# Mutations in a minibinder against a Holliday junction resolvase

The target was a Holliday junction resolvase from Caudoviricetes.

Target sequence: MYHEFYDKKATDTRSEDAHQVDSIAWLRYKFPTWIVFHVNNEGKKGIGQSVKDQMKGLLKGVPDILIIPDRSQCKYGFIAIELKRAKKSLSHVSDEQKKFLERVNENGGFGALCYGVEQVKVAIEEALK

Starting binder sequence: QRRRRFDRLARELLEALARLARESFDDDDDVVLEFSAGGQTLSMEAPAKHFSELLGRNDDAIEAFLKMLFAFSEAPRDDDDFSISIRSV

Predicted complex (target, then binder):
Amino acid sequence: MYHEFYDKKATDTRSEDAHQVDSIAWLRYKFPTWIVFHVNNEGKKGIGQSVKDQMKGLLKGVPDILIIPDRSQCKYGFIAIELKRAKKSLSHVSDEQKKFLERVNENGGFGALCYGVEQVKVAIEEALK
Amino acid sequence: QRRRRFDRLARELLEALARLARESFDDDDDVVLEFSAGGQTLSMEAPAKHFSELLGRNDDAIEAFLKMLFAFSEAPRDDDDFSISIRSV
């Protein structure tokens, strides 16, 4: 099981990249003692078919944002956020992405699927409870 | 053996972080931690000061990070299949 955060009343039409920029900026501003990684998927361009086949194996489904929180503030050892646009109808979530978030939860982390930056904030509030 | 791979990955991370702590970076610089496994590379970008803060906190933060990386690997791998490096962007 993984956490899902979605607001069906959301009107935000911005791109996933816009949400990612805002999410990382908010995380780094709000939690200056947390380590917030922006994850680059190096297989997105210029890579041959053999790399794409390998991406299905070991490192597939890695989310866009990985966080090592300050343990004095958060009970989870790490947080992983798969970020999508605010509207579900404009987004696709792969089985690999879902399985990755489940592995995060099974290994002492907080794995969350977030539809937009406002849902990232809700997810972090839940993780801090 | 999983324990041996975990210990090796821990040493590589600590060596990379120690090297980063000795190097001079601008406060605004981003660095990339590259985790390579089985011919695949995952790149994780963060400000250089955050990597220094990871070293300065304690073993709990380093252990949590290593557990995160190890959890990404579902199948046993040869020890030579794992590596960690840090570079500037």

All structures and binding outcomes described here were computed; none was measured in an experiment.

## Round 1: E45D and F65Y

Binder Glu45, in strand 2, formed a backbone hydrogen bond with target His38, while Phe65, in helix 3, rested against target Phe37 and Ile68. With E45D and F65Y, the modelled interface deteriorated sharply, and the binder could not be placed reliably. Burying a tyrosine hydroxyl may have been costly, and aspartate suits strands poorly, but these effects were not separated. The starting sequence remained the working design.

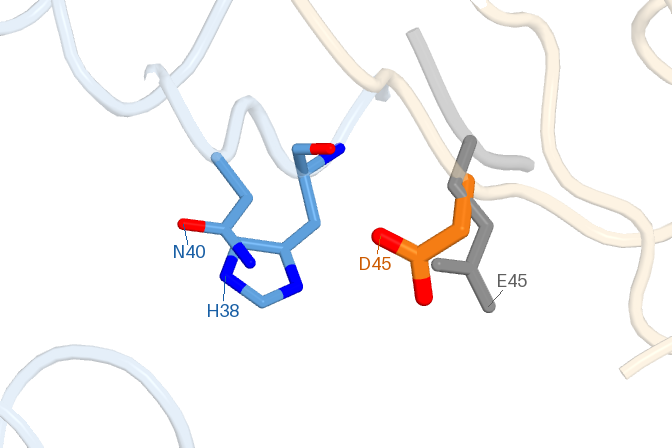
E45D beside target His38 and Asn40, with the old side chain in gray, the new one in orange and target residues in blue. Here and below, any dashes link polar atoms that lie close in one sampled model; only those that persist from model to model count as bonds in the text.

## Round 2: S43P and A71V

S43P replaced a strand 2 serine whose backbone paired with target Asn40, and A71V enlarged a helix 3 alanine touching target Asn107. The modelled interface improved, and both mutations were kept. Binder Pro43 met target Leu58 in place of the hydrogen bond, and Val71 reached target Arg103 as well as Asn107. The added nonpolar surface probably outweighed contacts lost elsewhere with target Met55 and Leu59.

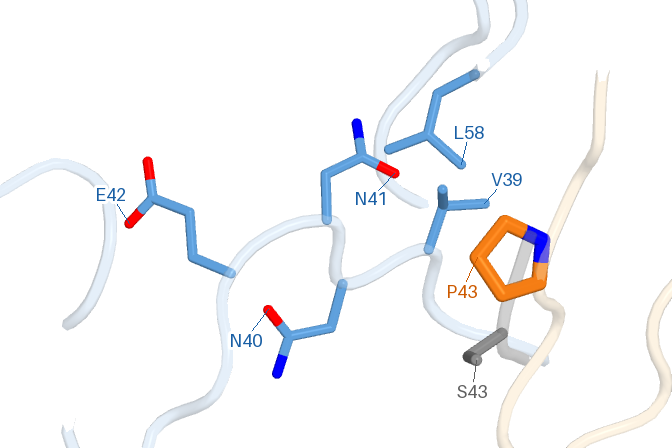
S43P among target Val39, Asn40 and Leu58.

## Round 3: M44V and D60E

Binder Met44, in strand 2, lay against target Phe37 and Leu66, and Asp60, in helix 3, formed a salt bridge with target Arg71. Together, M44V and D60E caused a large deterioration of the modelled interface and were discarded. No dependable binding geometry emerged, leaving it unclear whether the shorter hydrophobic side chain, the longer acidic one or both were responsible.

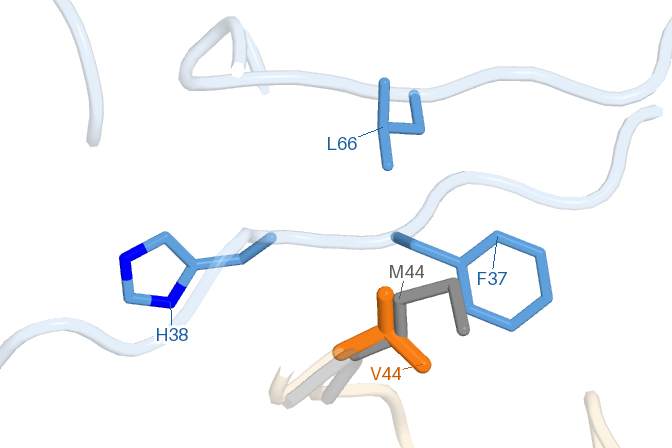
M44V near target Phe37, His38 and Leu66.

## Round 4: M44Y and M68L

M44Y put an aromatic ring at the same strand position, while M68L altered a helix 3 methionine contacting target Leu66, Ile68 and Phe78. The modelled interface deteriorated, so neither was retained. The binder shifted, with Tyr44 adding contacts to target His38 and Val39 and a hydrogen bond to the target Pro63 backbone. Binder Leu68 kept only target Phe78, suggesting that gains along the strand did not repay poorer helix packing.

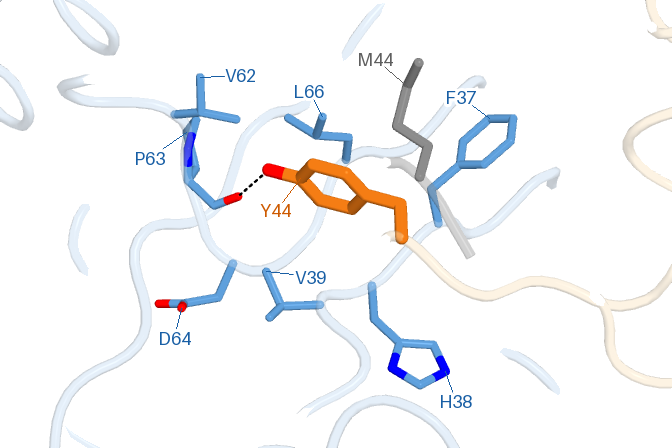
M44Y with target Phe37, His38, Val39, Pro63 and Leu66.

## Round 5: R57V and V71Y

Binder loop residue Arg57 hydrogen-bonded to the backbone of target Thr33 and Pro69 and leaned on target Ile35; binder Val71 touched target Arg103 and Asn107. After R57V and V71Y, the modelled interface deteriorated severely, yielding no trustworthy complex, and the working design was unchanged. Valine cannot reproduce arginine's side-chain hydrogen bonds, and tyrosine may have been too bulky against the target helix.

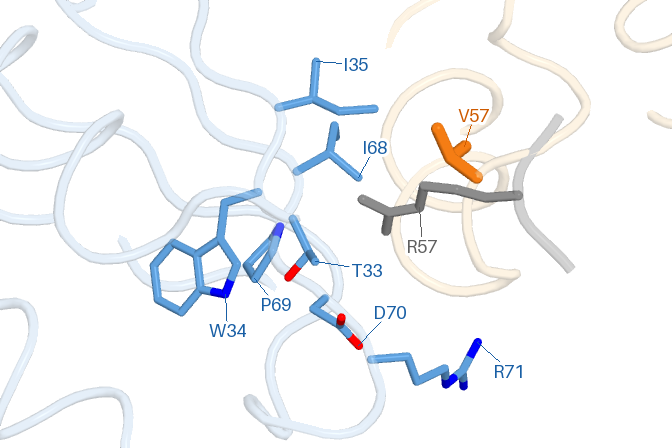
R57V, overlaid on the earlier pose, near target Thr33, Ile35 and Pro69.

## Round 6: D59Y and D60M

D59Y and D60M removed adjacent charges from helix 3. Binder Asp59 had hydrogen-bonded to the backbone of target Arg71, despite sitting near the like-charged target Asp70, and binder Asp60 had supplied the salt bridge. The modelled interface deteriorated greatly, and the pair was dropped. In the shifted complex, Tyr59 had no consistent partner, Met60 only grazed target Arg71, and other helix 3 contacts disappeared. The aspartates probably helped to position this helix.

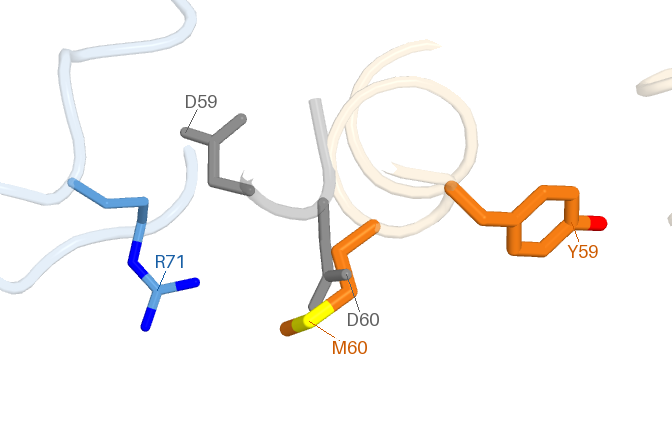
D59Y and D60M beside target Arg71, with the old binder overlaid on the new pose.

## Round 7: P43S and D59K

P43S reverted the proline touching target Leu58, and D59K reversed the charge beside target Asp70 and Arg71. A marked deterioration of the modelled interface followed, and neither mutation was adopted. Binder Ser43 regained its backbone bond to target Asn40, but Lys59 made no lasting contact. The hydrogen bond accepted by binder Asp59 may have mattered more than charge repulsion, although losing the proline could also have contributed.

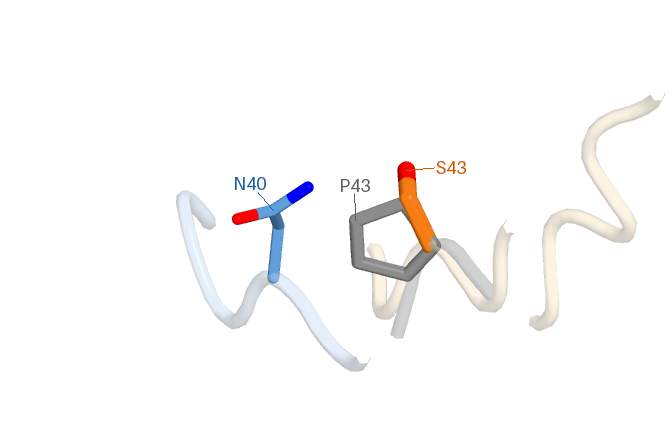
P43S beside target Asn40, with the old binder overlaid on the new pose.

## Round 8: Q40F, R57K and D59S

Q40F changed a strand 2 residue touching target Leu59, while R57K and D59S changed those bonded to the backbone of target Thr33, Pro69 and Arg71. The modelled interface deteriorated substantially, and all three were set aside. Binder Phe40 still met target Leu59, but Lys57 and Ser59 had no persistent contacts. Lysine's positive charge apparently could not replace the reach and multiple hydrogen-bond donors of arginine.

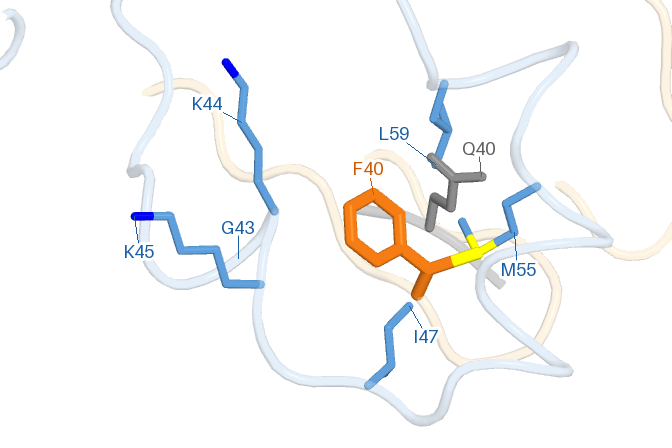
Q40F near target Ile47, Met55 and Leu59, with the old binder overlaid on the new pose.

## Round 9: A46G and F65I

Binder Ala46, in strand 2, and Phe65 both contacted target Phe37, with Phe65 also touching target Ile68. Trimming them through A46G and F65I made the modelled interface deteriorate, and the working design stood. Binder Gly46 only brushed target Arg28 and Val36, and Ile65 retained target Ile68 alone. Reduced burial of target Phe37 was a likely cause.

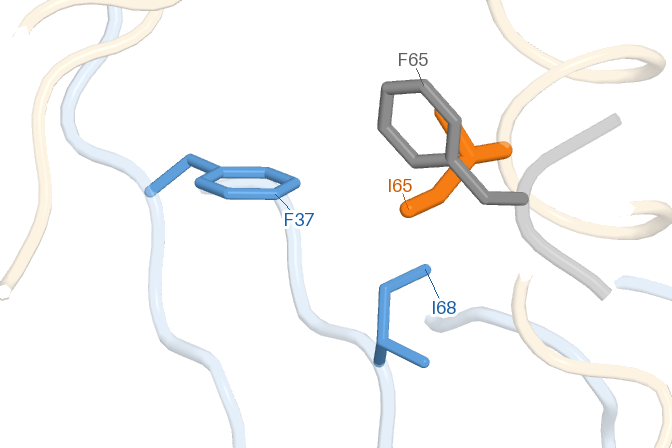
F65I with target Phe37 and Ile68.

## Round 10: E45Q and H50Q

E45Q neutralized the strand residue paired with target His38, and H50Q replaced a helix 2 histidine lying against target Arg28 and Ile35. The modelled interface improved, and both entered the working design. Binder Gln45 kept its contacts and added a hydrogen bond to target Asn40. Binder Gln50 stayed on target Ile35 and bonded to the target Val36 backbone. Amides, which both donate and accept hydrogen bonds, seemed well suited to this strand edge.

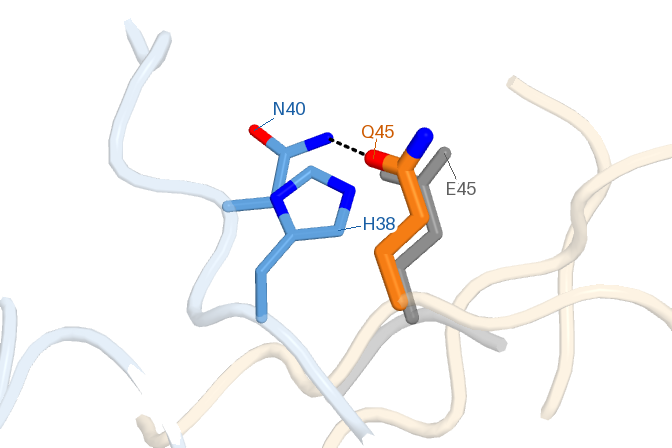
E45Q beside target His38 and Asn40.

## Round 11: S36T, M44V and E53M

S36T altered a strand 1 residue with no regular target contact, M44V shortened the side chain on target Phe37 and Leu66, and E53M replaced a helix 2 glutamate that scarcely reached target Ile35. This combination improved the modelled interface and was carried forward.

Binder Met53 settled against target Thr33 and Ile35, Val44 kept only target Phe37, and Thr36 stayed out of contact. The new nonpolar packing may have helped, as may the strand preference of valine and threonine. Valine was thus tolerated at position 44, suggesting that D60E or the different sequence background mattered in round 3.

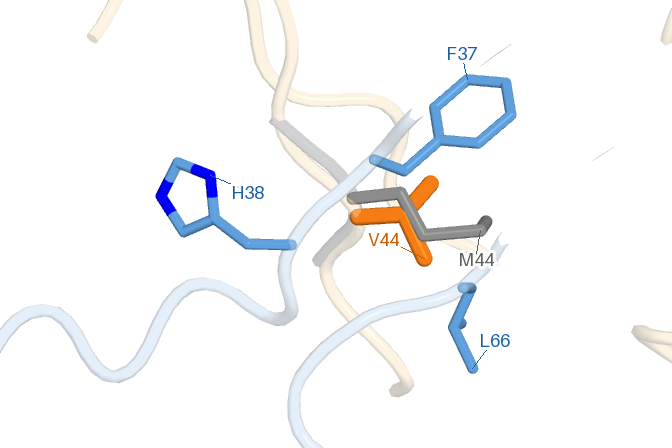
M44V with target Phe37, His38 and Leu66.

## Round 12: D30E and F72L

Binder Asp30, in strand 1, made marginal contact with target His38, whereas Phe72, in helix 3, sat among target Val62, Pro63, Leu66, Phe100 and Val104. D30E and F72L left the modelled interface essentially unchanged and were not adopted. Binder Glu30 remained peripheral, and Leu72 touched only target Leu66. The contacts did not explain why so much lost packing cost so little.

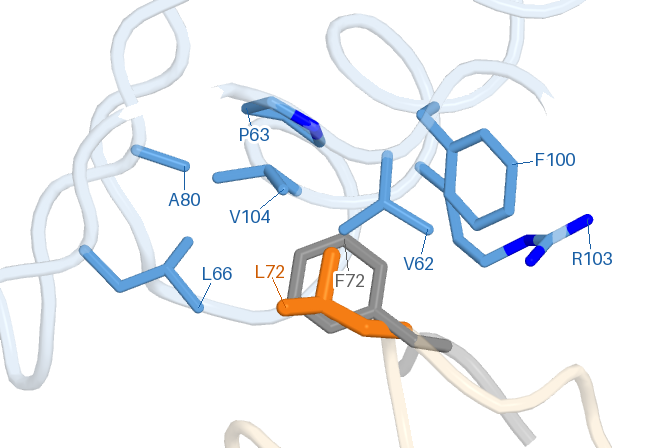
F72L among target Val62, Pro63, Leu66, Phe100 and Val104.

## Round 13: D30E and S73L

D30E was next paired with S73L, at a loop serine that lightly touched target Arg103. The modelled interface improved, and both were retained. Binder Leu73 engaged target Leu59, while Glu30 still hardly reached target His38. The new leucine-to-leucine contact was the more plausible source of the gain, although S73L was not tested alone.

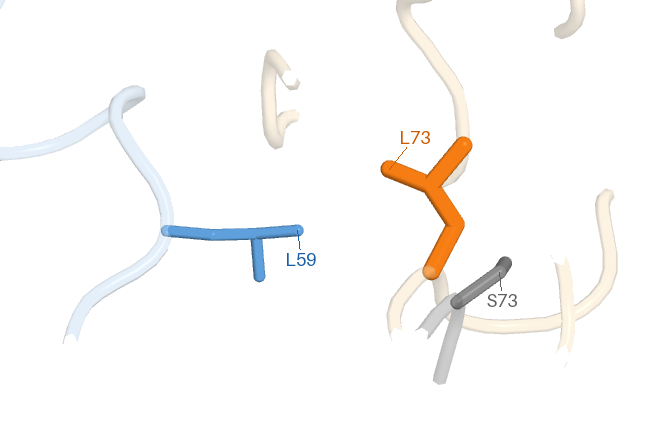
S73L beside target Leu59.

## Round 14: Q45E and F72V

Q45E restored the charge next to target His38 and Asn40, and F72V shrank the residue in the hydrophobic pocket around target Leu66 and Phe100. The modelled interface deteriorated steeply, and neither was kept. Binder Glu45 held its hydrogen bonds and added one to target His38, but Val72 reached only target Val62 and Phe100, and binder Leu73 lost target Leu59. Valine may have been too short where leucine had sufficed, though the charge could also have been unfavorable.

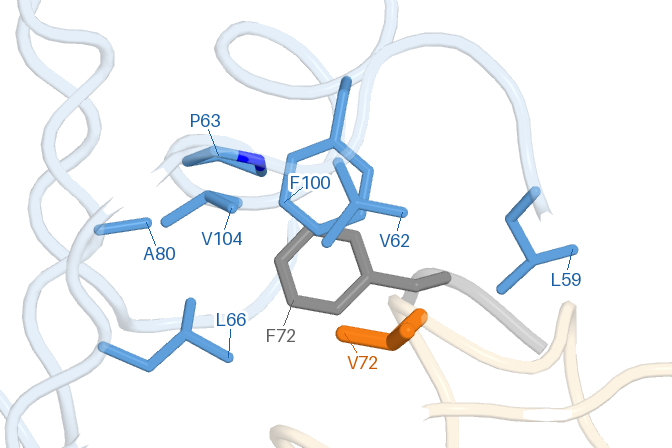
F72V among target Leu59, Val62, Leu66 and Phe100.

## Round 15: V44T and R57M

V44T introduced a hydroxyl beside target Phe37, and R57M replaced the arginine bonded to target Thr33 and Pro69. The result was a large deterioration of the modelled interface, and both were rejected. Binder Thr44 still touched target Phe37, while Met57 lay against target Ile35 and Ile68 without hydrogen bonds. Nonpolar contact probably could not substitute for those bonds, and the polar threonine may have added a penalty.

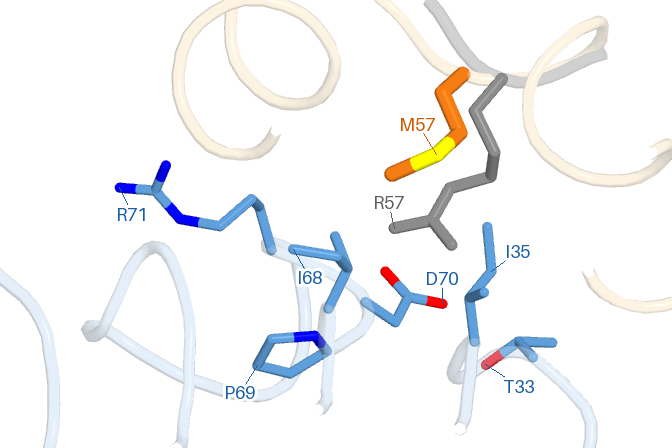
R57M with target Thr33, Ile35, Ile68 and Pro69.

## Round 16: P47K and F72H

Binder Pro47, in strand 2, rested on target Arg28, and Phe72 occupied the target's hydrophobic pocket. With P47K and F72H, the modelled interface deteriorated drastically, no reliable arrangement was found, and the working design was left as it was. Lysine may have been repelled by the arginine, and histidine was possibly too polar for the pocket.

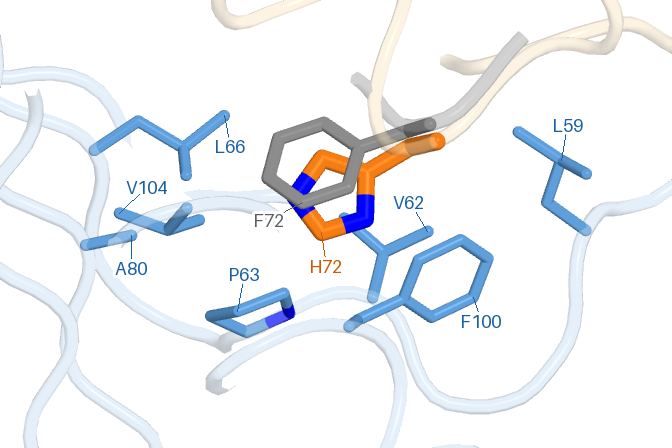
F72H, overlaid on the earlier pose, among target Val62, Leu66, Phe100 and Val104.

## Round 17: T41M and F51Y

T41M changed a strand 2 threonine that touched target Leu58 and formed backbone hydrogen bonds with target Gly57 and Leu59. F51Y changed a helix 2 residue lying against target Phe37. The modelled interface deteriorated severely, and both were discarded. The binder's placement became uncertain, so contacts offered no explanation; a less stable strand or a buried hydroxyl could have been responsible.

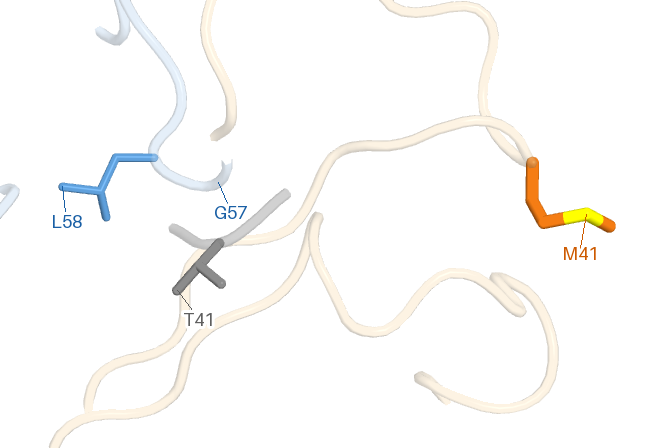
T41M, overlaid on the earlier pose, beside target Gly57 and Leu58.

## Round 18: F51L, A61V and M68L

F51L removed a ring from beside target Phe37, A61V enlarged a helix 3 residue skimming target Ile68, and M68L replaced the methionine spanning target Leu66, Ile68 and Phe78. The modelled interface deteriorated markedly, and none was retained. Binder Leu51 and Val61 made only glancing contacts, Leu68 lost target Ile68, and binder Arg57 lost target Ile35 and Pro69. As in round 4, branched leucine seemed to cover this surface less well than flexible methionine, though its effect was not isolated.

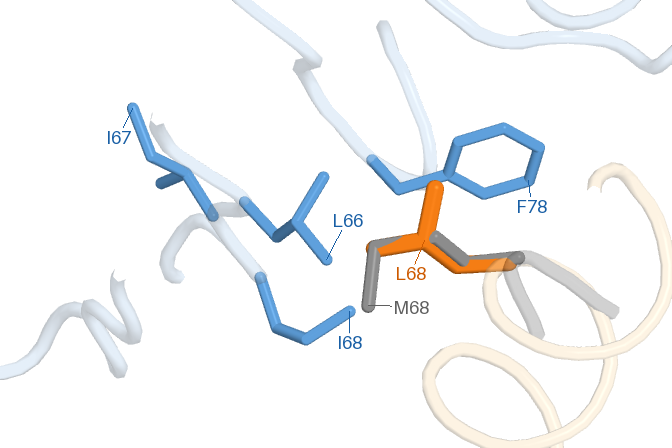
M68L with target Leu66, Ile68 and Phe78.

## Round 19: L73F and R87E

L73F enlarged the loop residue on target Leu59, and R87E reversed the charge of a strand 3 residue just within reach of target Asn40. The modelled interface deteriorated, and the pair was not adopted. Binder Phe73 gained no new partner, and Glu87 had no stable contact. Binder Thr41 lost target Leu58, and Ala64 exchanged target Gly77 for Ile68, perhaps reflecting adjustment to the larger ring.

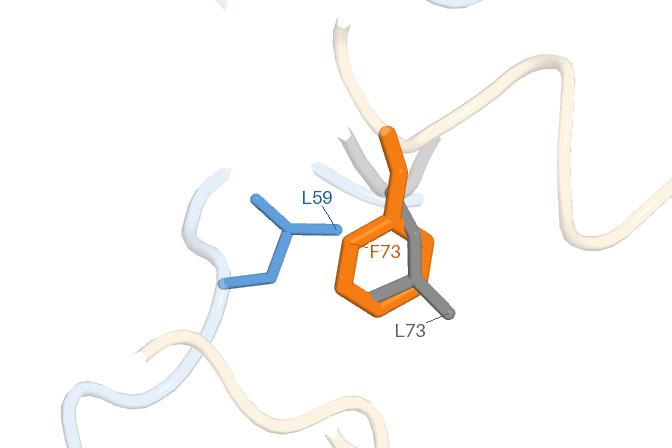
L73F beside target Leu59.

## Final design and predicted preferences

The best design was the working design from round 13, carrying D30E, S36T, S43P, M44V, E45Q, H50Q, E53M, A71V and S73L. Its modelled interface was confidently predicted and greatly improved over the start.

Final binder sequence: QRRRRFDRLARELLEALARLARESFDDDDEVVLEFTAGGQTLPVQAPAKQFSMLLGRNDDAIEAFLKMLFVFLEAPRDDDDFSISIRSV

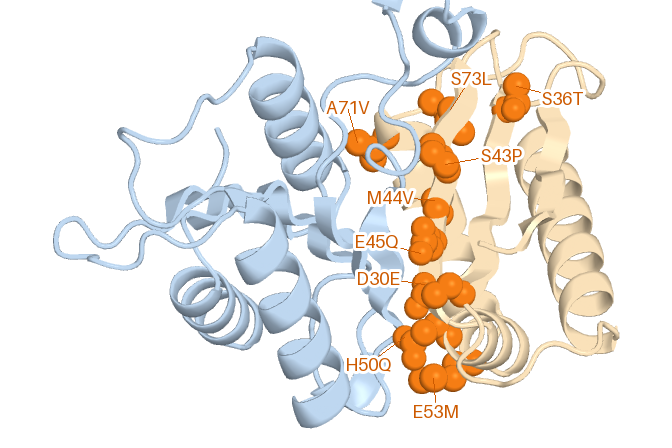
The final complex, with the target in pale blue, the binder in pale orange and side chains that differ from the start as orange spheres.

Because mutations were always combined, the preferences at individual positions were inferred. The predictions favored a binder strand whose backbone paired with target Gly57, Leu59, Asn40 and His38 through binder Thr41, Pro43 and Gln45. Glutamines at binder positions 45 and 50 added side-chain hydrogen bonds along that edge.

Beside the strand, the predictions favored broad nonpolar coverage. Binder Val44, Ala46, Phe51 and Phe65 surrounded target Phe37; binder Met53 and Leu54 covered target Ile35; and binder Met68 spanned target Leu66, Ile68 and Phe78. Binder position 71 suited valine against the target helix, position 72 accepted phenylalanine or leucine, and position 73 suited leucine against target Leu59.

The favored polar anchors were binder Arg57, bonded to the backbone of target Thr33 and Pro69, and binder Asp59 and Asp60 beside target Arg71. The predictions disfavored combinations that replaced these anchors, even with the same charge, shrank or hydroxylated binder Phe51 or Phe65, put leucine at position 68, or placed valine or histidine at position 72.